User: The target is phosphonoacetate hydrolase, a bacterial protein, and the binder is a nanobody; each chain is numbered sequentially.
Target sequence: MNAAPACPQCSMENTYPDGALYVCADCGHEWSKAVGIDTASDPESSVVRDANGNVLSDGDSVVLAKDLRVKGSSITLKMGTRVKNIRIVGGDHEIDCKTDAGSFMLKACFLKKA
Starting binder sequence: QVQLVESGGGLVQAGDSLTLSCAASGRISSNDNVGWFRQHPGKEREFVASINWRYGTTYYADSVKGRFTISRDDVKNMVYLQMNSLKPEDTAVYYCAAVDNRYVDDDPDDDYYWGQGTQVTVSS

Co-folded model of the target and the binder:
């Protein structure tokens, strides 16, 4: 019988105890058995944070923390460019936004909440 | 999703012209920029040229403007790089690449689909 909890990272039930830790056989995530139950693993535990750790939400304004390249082009978006009314989306580029220059997908780690 | 195969590389003399071709298998998205990077010996890949699949907008590195022309055939899913007035410094492995043009970050190699590369050698 498996009494171990579901993996907080991937929510799969294929977990097992290993000493003081649980280990997920599917994704390899390890977490403590006994200390703190702050590993409540819901999908929103991947809350999107800016470069300073501030939570980002739909409708926020941000600025670029560094110069960034529009991929597959010679275009650079300059540090300090303001982007308004962001949308949080899934995936590697968490921020969807629309500007006069077009629609872009940005990584939150390169942004600062305005 | 998309696989890219380059052809047309080879050995040429300075001043010659050469056309590279890139065949895409699979779907090219209308949001994709599709084009070419090159890697000189001992250096990182650098952008050469690309074309936006939907609008046909072209982008060129400064080092190739006026000498190289990118074009596409969206019926055959082909991208072409016409290279004129070739110089020894154009010697490199040329890679076809595709990427969603909405992606913005600081990593020139991430999120691209890459071909396997074709060697272009320009002798003086």
């Amino acid at each position: 019988m498996n009494a171990a909890p579901a993996c907080p990272q991937c929510s799969m039930e294929n977990t097992y105890p290993d000493g003081a830790l649980y280990v997920c056989a599917d994704c390899g995530h390890e977490w403590s058995k006994a200390v703190g139950i702050d590993t409540a693993s819901d999908p929103e535990s991947s809350v999107v944070r800016d470069a300073n750790g501030n939570v980002l939400s739909d409708g926020d304004s941000v600025v670029l923390a560094k110069d960034l390249r529009v991929k597959g082009s010679s275009i650079t978006l300059k540090m300090g460019t303001r982007v308004k009314n962001i949308r949080i989306v899934g995936g590697d580029h968490e921020i969807d936004c629309k500007t006069d220059a077009g629609s872009f997908m940005l990584k939150a780690c390169f942004l600062k909440k305005a | 999703q998309v696989q890219l195969v380059e052809s047309g590389g080879g050995l040429v003399q300075a001043g010659d012209s050469l056309t590279l071709s890139c065949a895409a298998s699979g779907r090219i998205s209308s949001n994709d920029n599709v084009g070419w990077f090159r890697q000189h010996p001992g250096k990182e890949r650098e952008f050469v040229a690309s074309i936006n699949w939907r609008y046909g907008t072209t982008y060129y590195a400064d080092s190739v403007k006026g000498r190289f022309t990118i074009s596409r055939d969206d019926v055959k899913n082909m991208v072409y790089l016409q290279m004129n007035s070739l110089k020894p410094e154009d010697t490199a492995v040329y890679y076809c690449a595709a990427v969603d043009n909405r992606y913005v970050d600081d990593d020139p190699d991430d999120d691209y689909y890459w071909g396997q590369g074709t060697q272009v050698t320009v002798s003086s």
Structures and outcomes alike are computed: they reflect how good the interface is predicted to be, and no experiment stands behind them. First candidate: arginine 102 to isoleucine with tyrosine 112 to glutamine. Is it predicted to bind the target more or less avidly than the working design?

Reply: Far less avidly, by prediction, so the starting design stays. In that design, binder Arg102 lies along target Ser103, Phe104 and Met105, and binder Tyr112 packs against target Lys71 and Gly72 while its side chain hydrogen-bonds to Gly72's backbone. The model finds no dependable placement for the double mutant. Glutamine is polar but has no aromatic ring, which may matter at 112; the pair leaves the blame unassigned.

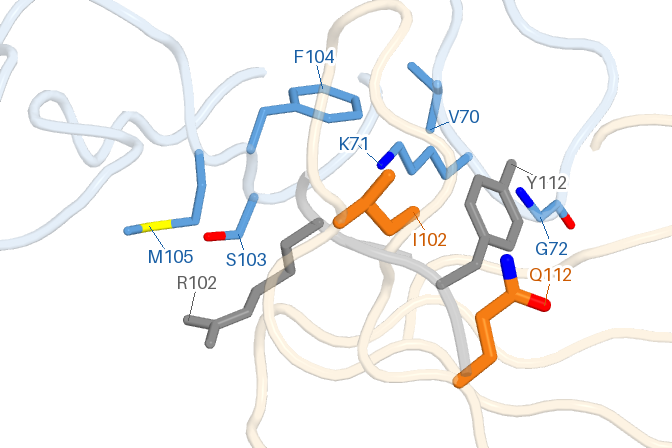
Arginine 102 to isoleucine and tyrosine 112 to glutamine, with the old side chains gray, the new ones orange and target residues including Lys71, Gly72 and Phe104 blue. Here and below, any dashes link polar atoms that lie close in one sampled model; the text counts only contacts that most of the models share.

User: True or false: with asparagine 33 to serine and aspartate 105 to glutamate, the binder is no longer predicted to bind as well as the working design.

Reply: True; the prediction is far worse, and the working design is unchanged. Its Asn33 side chain hydrogen-bonds to the backbone of target Lys71 and Gly72, and its Asp105 forms a salt bridge with target Lys71 and a hydrogen bond to target His93. Neither replacement can be placed reliably. Serine is shorter than asparagine and glutamate longer than aspartate, so size may count at either site, but this candidate can't separate them.

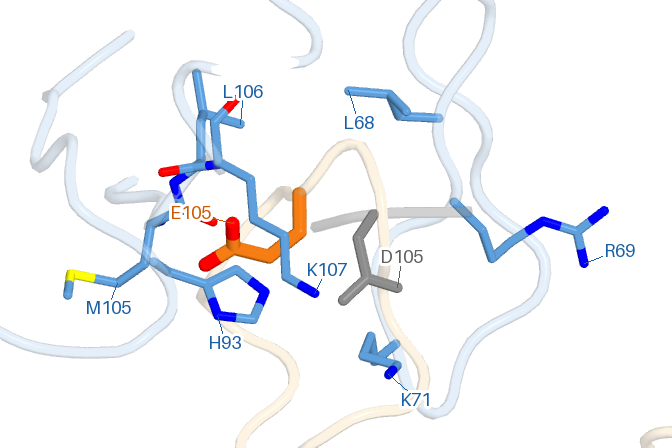
Aspartate 105 to glutamate, laid onto the earlier design's pose, near target Lys71, His93 and Lys107.

User: What happens to predicted binding when the binder carries only asparagine 33 to glutamine?

Reply: It probably deteriorates, and by a large margin; the mutation is dropped. This one stands alone, so the loss belongs to position 33. Glutamine keeps the amide group but is longer, and the model no longer settles on a binding arrangement. Plausibly, the spot beside target Lys71 and Gly72 suits asparagine's length as well as its polarity.

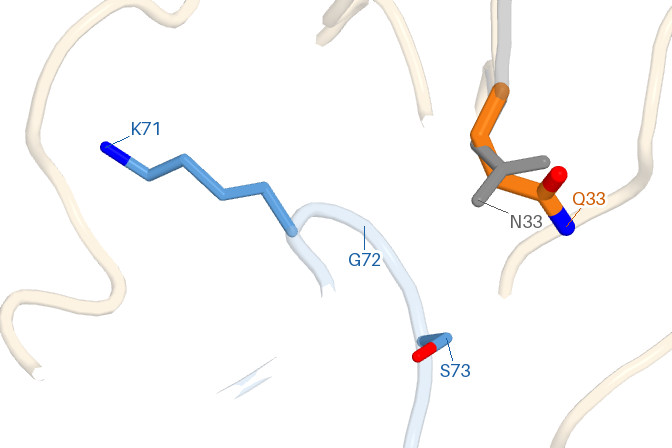
Asparagine 33 to glutamine, laid onto the earlier design's pose, near target Lys71, Gly72 and Ser73.

User: Can the asparagine 101 to serine variant out-bind the working design in the predictions?

Reply: Yes, it is predicted to do far better, and it becomes the working design. Yet residue 101 of the binder only grazes target Val70 and Lys71, both before and after. The one listed gain is elsewhere: binder Phe47 now also packs on target Gly72. That is too little to explain so large a change.

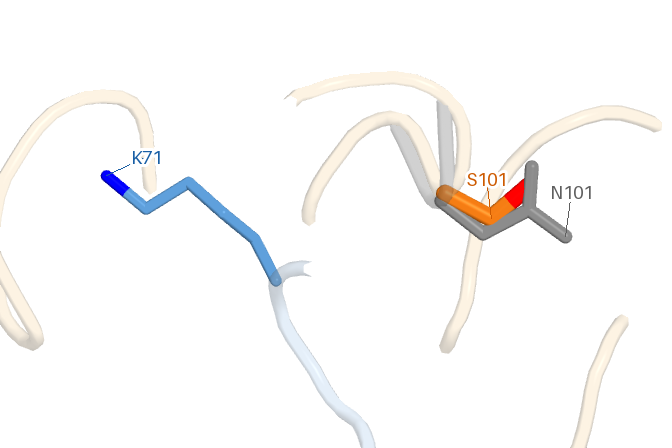
Asparagine 101 to serine, near target Lys71.

User: Claim: adding tyrosine 103 to serine and aspartate 111 to glutamate gives a better predicted binder than the working design. Agree or disagree?

Reply: Disagree; it is predicted to be far worse, so Tyr103 and Asp111 stay. Tyr103 packs on target Lys71, His93 and Met105, while Asp111 makes a salt bridge with target Lys71. Serine gives up the whole aromatic ring, whereas glutamate keeps the negative charge. Losing the ring is the more drastic change chemically, but with no trustworthy pose and two mutations at once, that remains a suspicion.

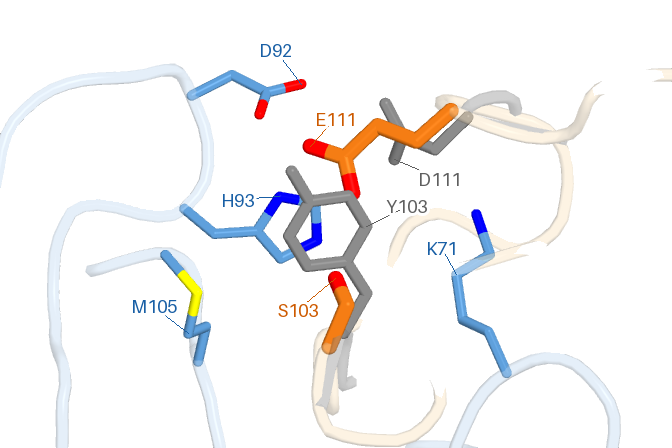
Tyrosine 103 to serine and aspartate 111 to glutamate, laid onto the earlier design's pose, near target Lys71, His93 and Met105.

User: Is the candidate with valine 104 to isoleucine and aspartate 110 to threonine predicted to bind more or less avidly?

Reply: More avidly, by a plain step, and both mutations are carried forward. Val104 already sits among target Leu68, Val70, Leu77, Phe104 and Leu106; the larger isoleucine keeps those contacts and reaches target Phe110 too. Thr110 keeps its backbone's hydrogen bond to target Lys71 and adds one from its side chain. Tyr103 loses its contacts with Lys71, so the change isn't all gain. More greasy surface at 104 is a likely help, though the two mutations can't be credited separately.

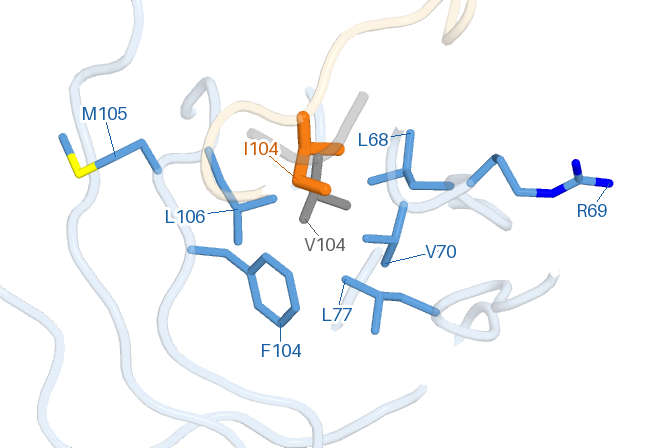
Valine 104 to isoleucine, near target Leu68, Val70, Leu77, Phe104 and Leu106.

User: True or false: with aspartate 100 to asparagine, the binder is no longer predicted to bind as well as the working design.

Reply: False; it is predicted to bind about equally well, and the working design keeps Asp100. The mutation removes a negative charge, but residue 100 merely brushes target Lys71 either way. Elsewhere, binder Arg102 gains a salt bridge with target Asp96, while binder Asp105 loses its salt bridge with target Lys107. Those shifts may roughly cancel.

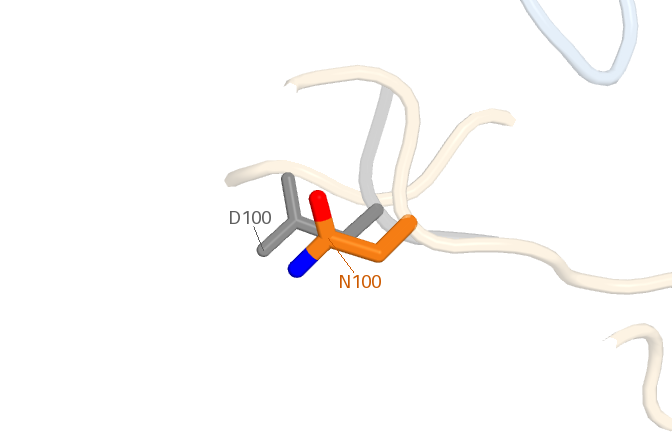
Aspartate 100 to asparagine, with no target residue close enough to be drawn.

User: What happens to predicted binding with isoleucine 104 to glutamate and tyrosine 112 to asparagine?

Reply: It probably deteriorates badly, so neither mutation is kept. Ile104 is surrounded by target Leu68, Val70, Leu77, Phe104, Leu106 and Phe110, a poor setting for a charged glutamate. Tyr112 packs on target Gly72 and hydrogen-bonds to its backbone; asparagine is polar but lacks the ring. The model gives no firm position for either replacement. The buried charge is a likely culprit, not a proven one.

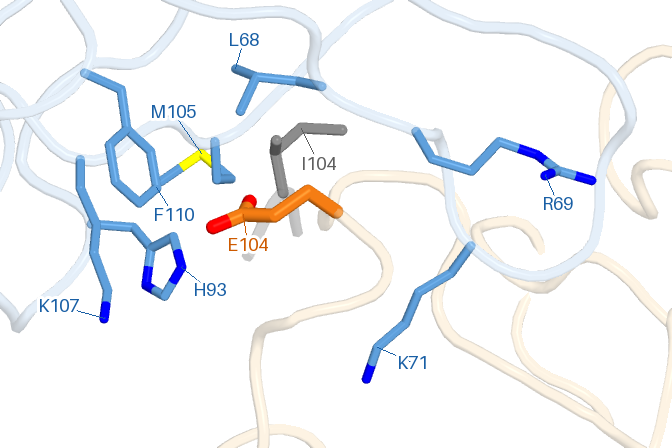
Isoleucine 104 to glutamate, near target Leu68, Met105 and Phe110.

User: Can the variant with asparagine 33 to isoleucine and serine 101 back to asparagine out-bind the working design in the predictions?

Reply: No, it falls far short, and the working design stands. Ile33 still packs on target Gly72, but the hydrogen bond to target Lys71's backbone is gone, as expected when a polar side chain becomes a hydrocarbon. Asn101 packs more fully on target Val70 and Lys71 than Ser101 did, without rescuing the prediction. Both mutations may contribute to the loss.

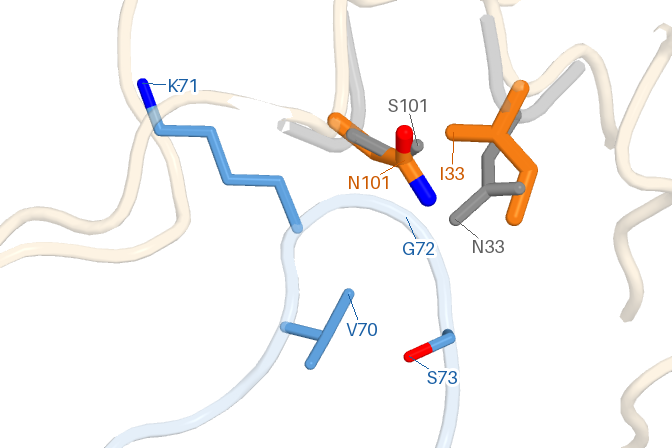
Asparagine 33 to isoleucine and serine 101 to asparagine, near target Val70, Lys71, Gly72 and Ser73.

User: Claim: aspartate 105 to tyrosine makes a better predicted binder than the working design. Agree or disagree?

Reply: Disagree; it is predicted to be worse, and Asp105 is retained. In the working design, Asp105 forms salt bridges with target Lys71 and Lys107 and a hydrogen bond to target His93. Tyrosine packs on Lys71 and His93 but cannot supply the negative charge. Losing that charge between two lysines probably outweighs the added aromatic contact, even though Asp105 also sits near the like-charged target Asp92.

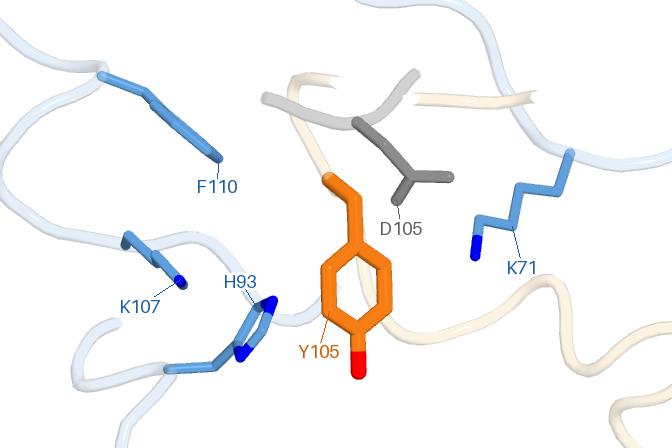
Aspartate 105 to tyrosine, near target Lys71, His93, Lys107 and Phe110.

User: Is the candidate with aspartate 106 to glutamate and tyrosine 112 to lysine predicted to bind more or less avidly?

Reply: Less avidly, so both mutations are set aside. Glu106 preserves what Asp106 did: a salt bridge with target Lys66 and packing on target Phe110. Lys112, by contrast, has no lasting contact with the target, so Tyr112's packing and hydrogen bond at Gly72 vanish. That loss is the clearer explanation, but other contacts shift as well, and the pair doesn't isolate it.

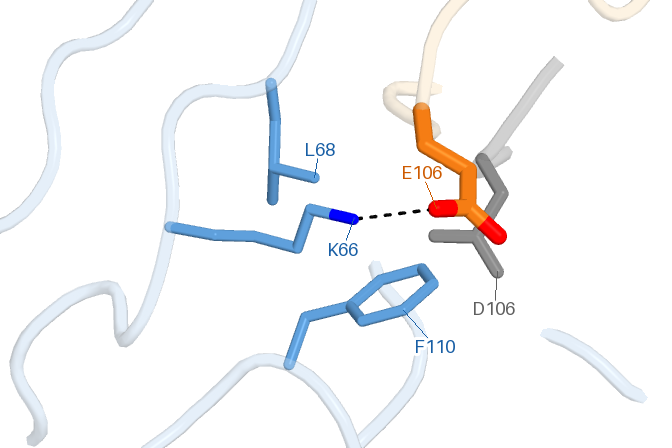
Aspartate 106 to glutamate, near target Lys66, Leu68 and Phe110.

User: True or false: with asparagine 33 to proline and serine 101 to asparagine, the binder is no longer predicted to bind as well as the working design.

Reply: True; it is predicted to bind far less well, and nothing changes in the working design. Proline has no polar side chain to replace Asn33's hydrogen bond to target Lys71's backbone, and the model offers no reliable pose. Asn101 is present here too, so proline can't take all the blame.

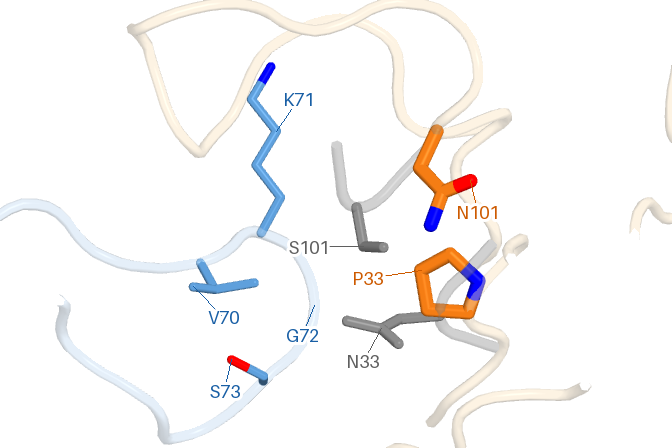
Asparagine 33 to proline and serine 101 to asparagine, laid onto the earlier design's pose, near target Val70, Lys71, Gly72 and Ser73.

User: What happens to predicted binding with asparagine 33 to tyrosine alone?

Reply: It probably deteriorates by a large margin, so Asn33 remains. Tyr33 packs on target Gly72 and Ser73 but loses the hydrogen bond to Lys71's backbone. Binder Phe47 also loses its packing on target Gly72, Ser73 and Ser74. The big ring may be crowding this spot: it gains some surface and costs more elsewhere.

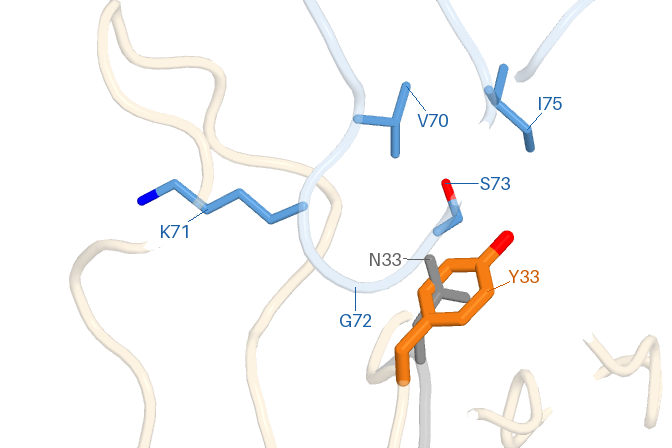
Asparagine 33 to tyrosine, near target Lys71, Gly72, Ser73 and Ile75.

User: Can the serine 101 to alanine variant out-bind the working design in the predictions?

Reply: No, it about ties, and Ser101 is kept. Alanine makes the same glancing contacts with target Val70, Lys71 and Phe104. Since removing the hydroxyl costs nothing noticeable, that group is probably not what matters at 101.

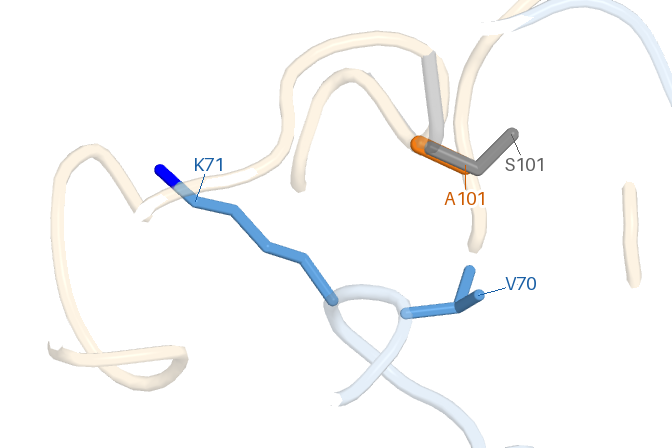
Serine 101 to alanine, near target Val70 and Lys71.

User: Claim: tyrosine 59 to threonine with aspartate 100 to phenylalanine makes a better predicted binder than the working design. Agree or disagree?

Reply: Disagree; the prediction is far worse, and both original residues stay. Tyr59 packs on target Ser73 and Ile75, and threonine is too small to offer the same surface. Asp100 hardly meets the target, but phenylalanine puts a large greasy group there. With no convincing pose, the damage can't be divided between them.

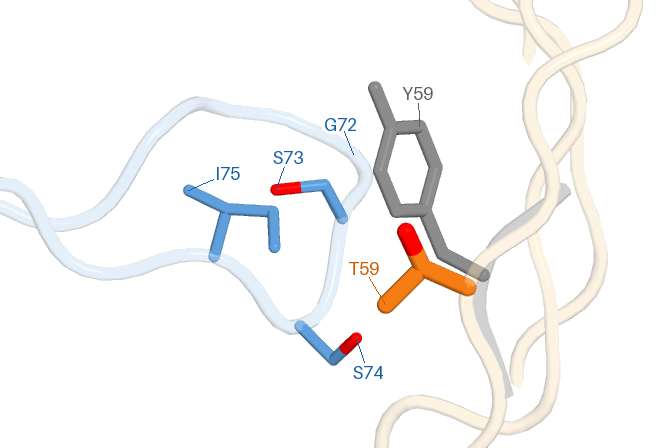
Tyrosine 59 to threonine, laid onto the earlier design's pose, near target Gly72, Ser73, Ser74 and Ile75.

User: Is the tyrosine 59 to arginine variant predicted to bind more or less avidly than the working design?

Reply: Less avidly, so Tyr59 stays. Arg59 still packs on target Ile75 but gives up Ser73. Binder Asp109 gains a salt bridge with target Arg69, which evidently doesn't compensate in the prediction. A flat aromatic ring probably suits this patch better than a flexible charged chain.

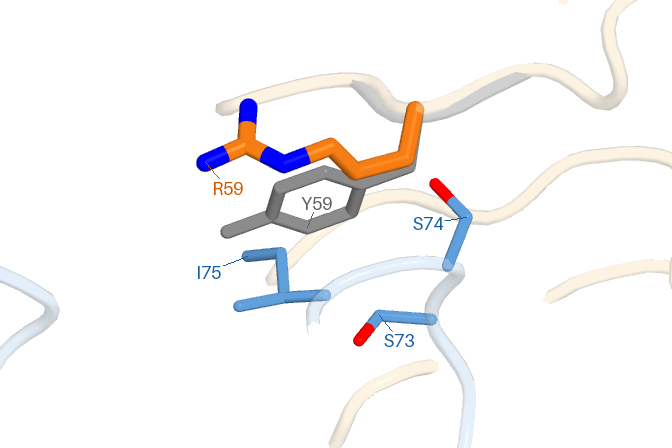
Tyrosine 59 to arginine, with the old binder laid onto the new pose, near target Ser73, Ser74 and Ile75.

User: True or false: with arginine 102 to tyrosine, the binder is no longer predicted to bind as well as the working design.

Reply: False; it is predicted to bind about as well, though not better, so Arg102 stays. The backbone pairing with target Met105 survives, and Tyr102 adds packing on target His29, Ser103, Phe104 and Met105. In exchange, binder Ile104 loses target Phe110 and binder Asp105 loses its salt bridge with target Lys107. The new aromatic contacts may simply be offset by those losses.

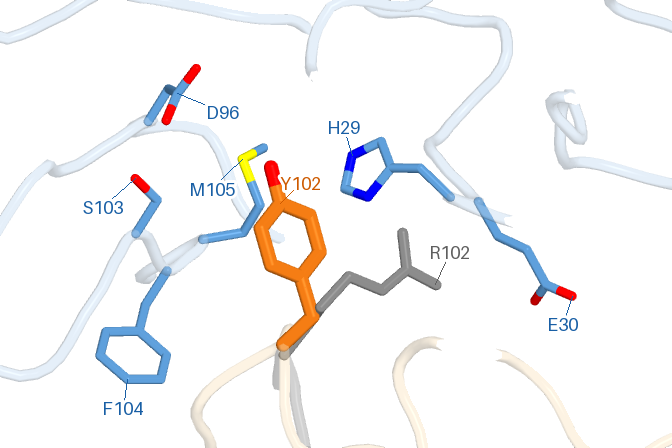
Arginine 102 to tyrosine, with the old binder laid onto the new pose, near target His29, Ser103, Phe104 and Met105.

User: What happens to predicted binding with serine 101 to threonine?

Reply: It probably deteriorates, and Ser101 is retained. Thr101 touches the same target residues as lightly as before, but binder Ile104 loses its packing on target Leu77. Threonine keeps the hydroxyl and adds bulk, so size is the likelier problem.

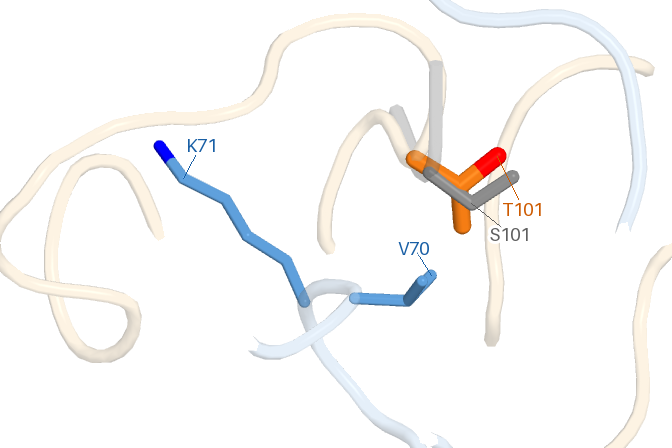
Serine 101 to threonine, near target Val70 and Lys71.

User: Can the aspartate 109 to tyrosine variant out-bind the working design in the predictions?

Reply: Yes, it is predicted to do better, and the mutation is adopted. Neither Asp109 nor Tyr109 holds a lasting contact with the target, so the contacts don't explain the gain.

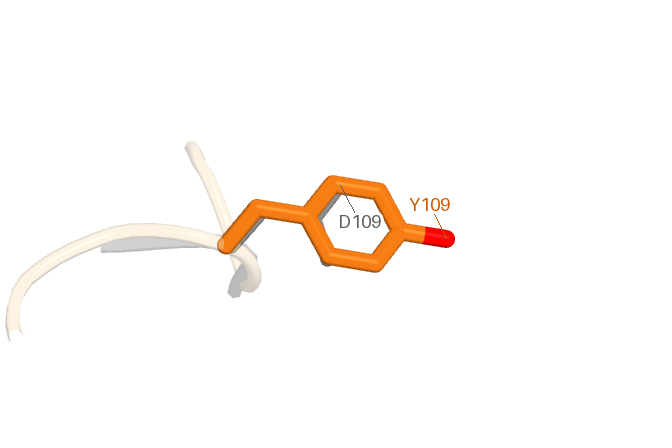
Aspartate 109 to tyrosine, with the old binder laid onto the new pose and no target residue close enough to be drawn.

User: Which design is the overall best, and what does this target want from a binder?

Reply: The best is that latest working design, with Ser101, Ile104, Tyr109 and Thr110, predicted to be far better than the start.
Final binder sequence: QVQLVESGGGLVQAGDSLTLSCAASGRISSNDNVGWFRQHPGKEREFVASINWRYGTTYYADSVKGRFTISRDDVKNMVYLQMNSLKPEDTAVYYCAAVDSRYIDDDPYTDYYWGQGTQVTVSS

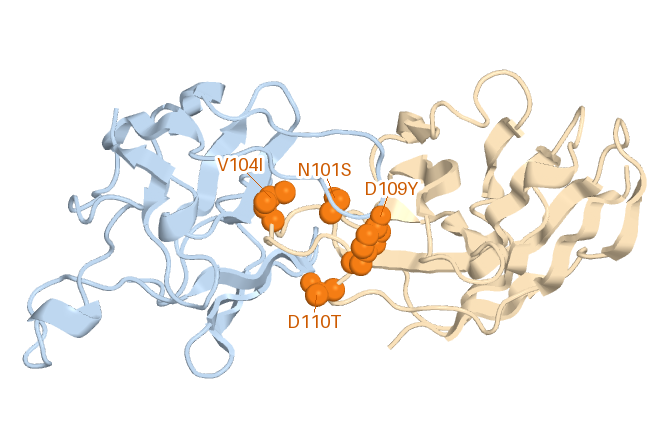
The whole final complex, with the target pale blue, the binder pale orange and the side chains that differ from the start shown as orange spheres.

Reply: The predictions favor a greasy side chain at binder position 104, facing target Leu68, Val70, Leu77, Phe104, Leu106 and Phe110; isoleucine is in the best design, and a charge there looks risky. Around it, they favor acids facing the target's lysines: Asp105 toward Lys71 and Lys107, Asp106 toward Lys66, and Asp111 toward Lys71. Tyrosine at 105 costs predicted binding; glutamate at 105, 106 or 111 was only tried alongside another mutation, so its own effect is open.

Keep Asn33 at target Lys71 and Gly72: glutamine and tyrosine each fail badly alone, and serine, isoleucine and proline fail in company. Keep Tyr59 against Ser73 and Ile75, since arginine is worse. Keeping Tyr112 at Gly72 and Tyr103 by His93 and Met105 is also prudent, though their replacements were never tested alone. At 101, choose something small: serine and alanine are level, while threonine is worse. Position 102 tolerates arginine or tyrosine. Thr110 arrived together with Ile104, and Tyr109 helps for no visible reason, so treat both as useful leads, not rules.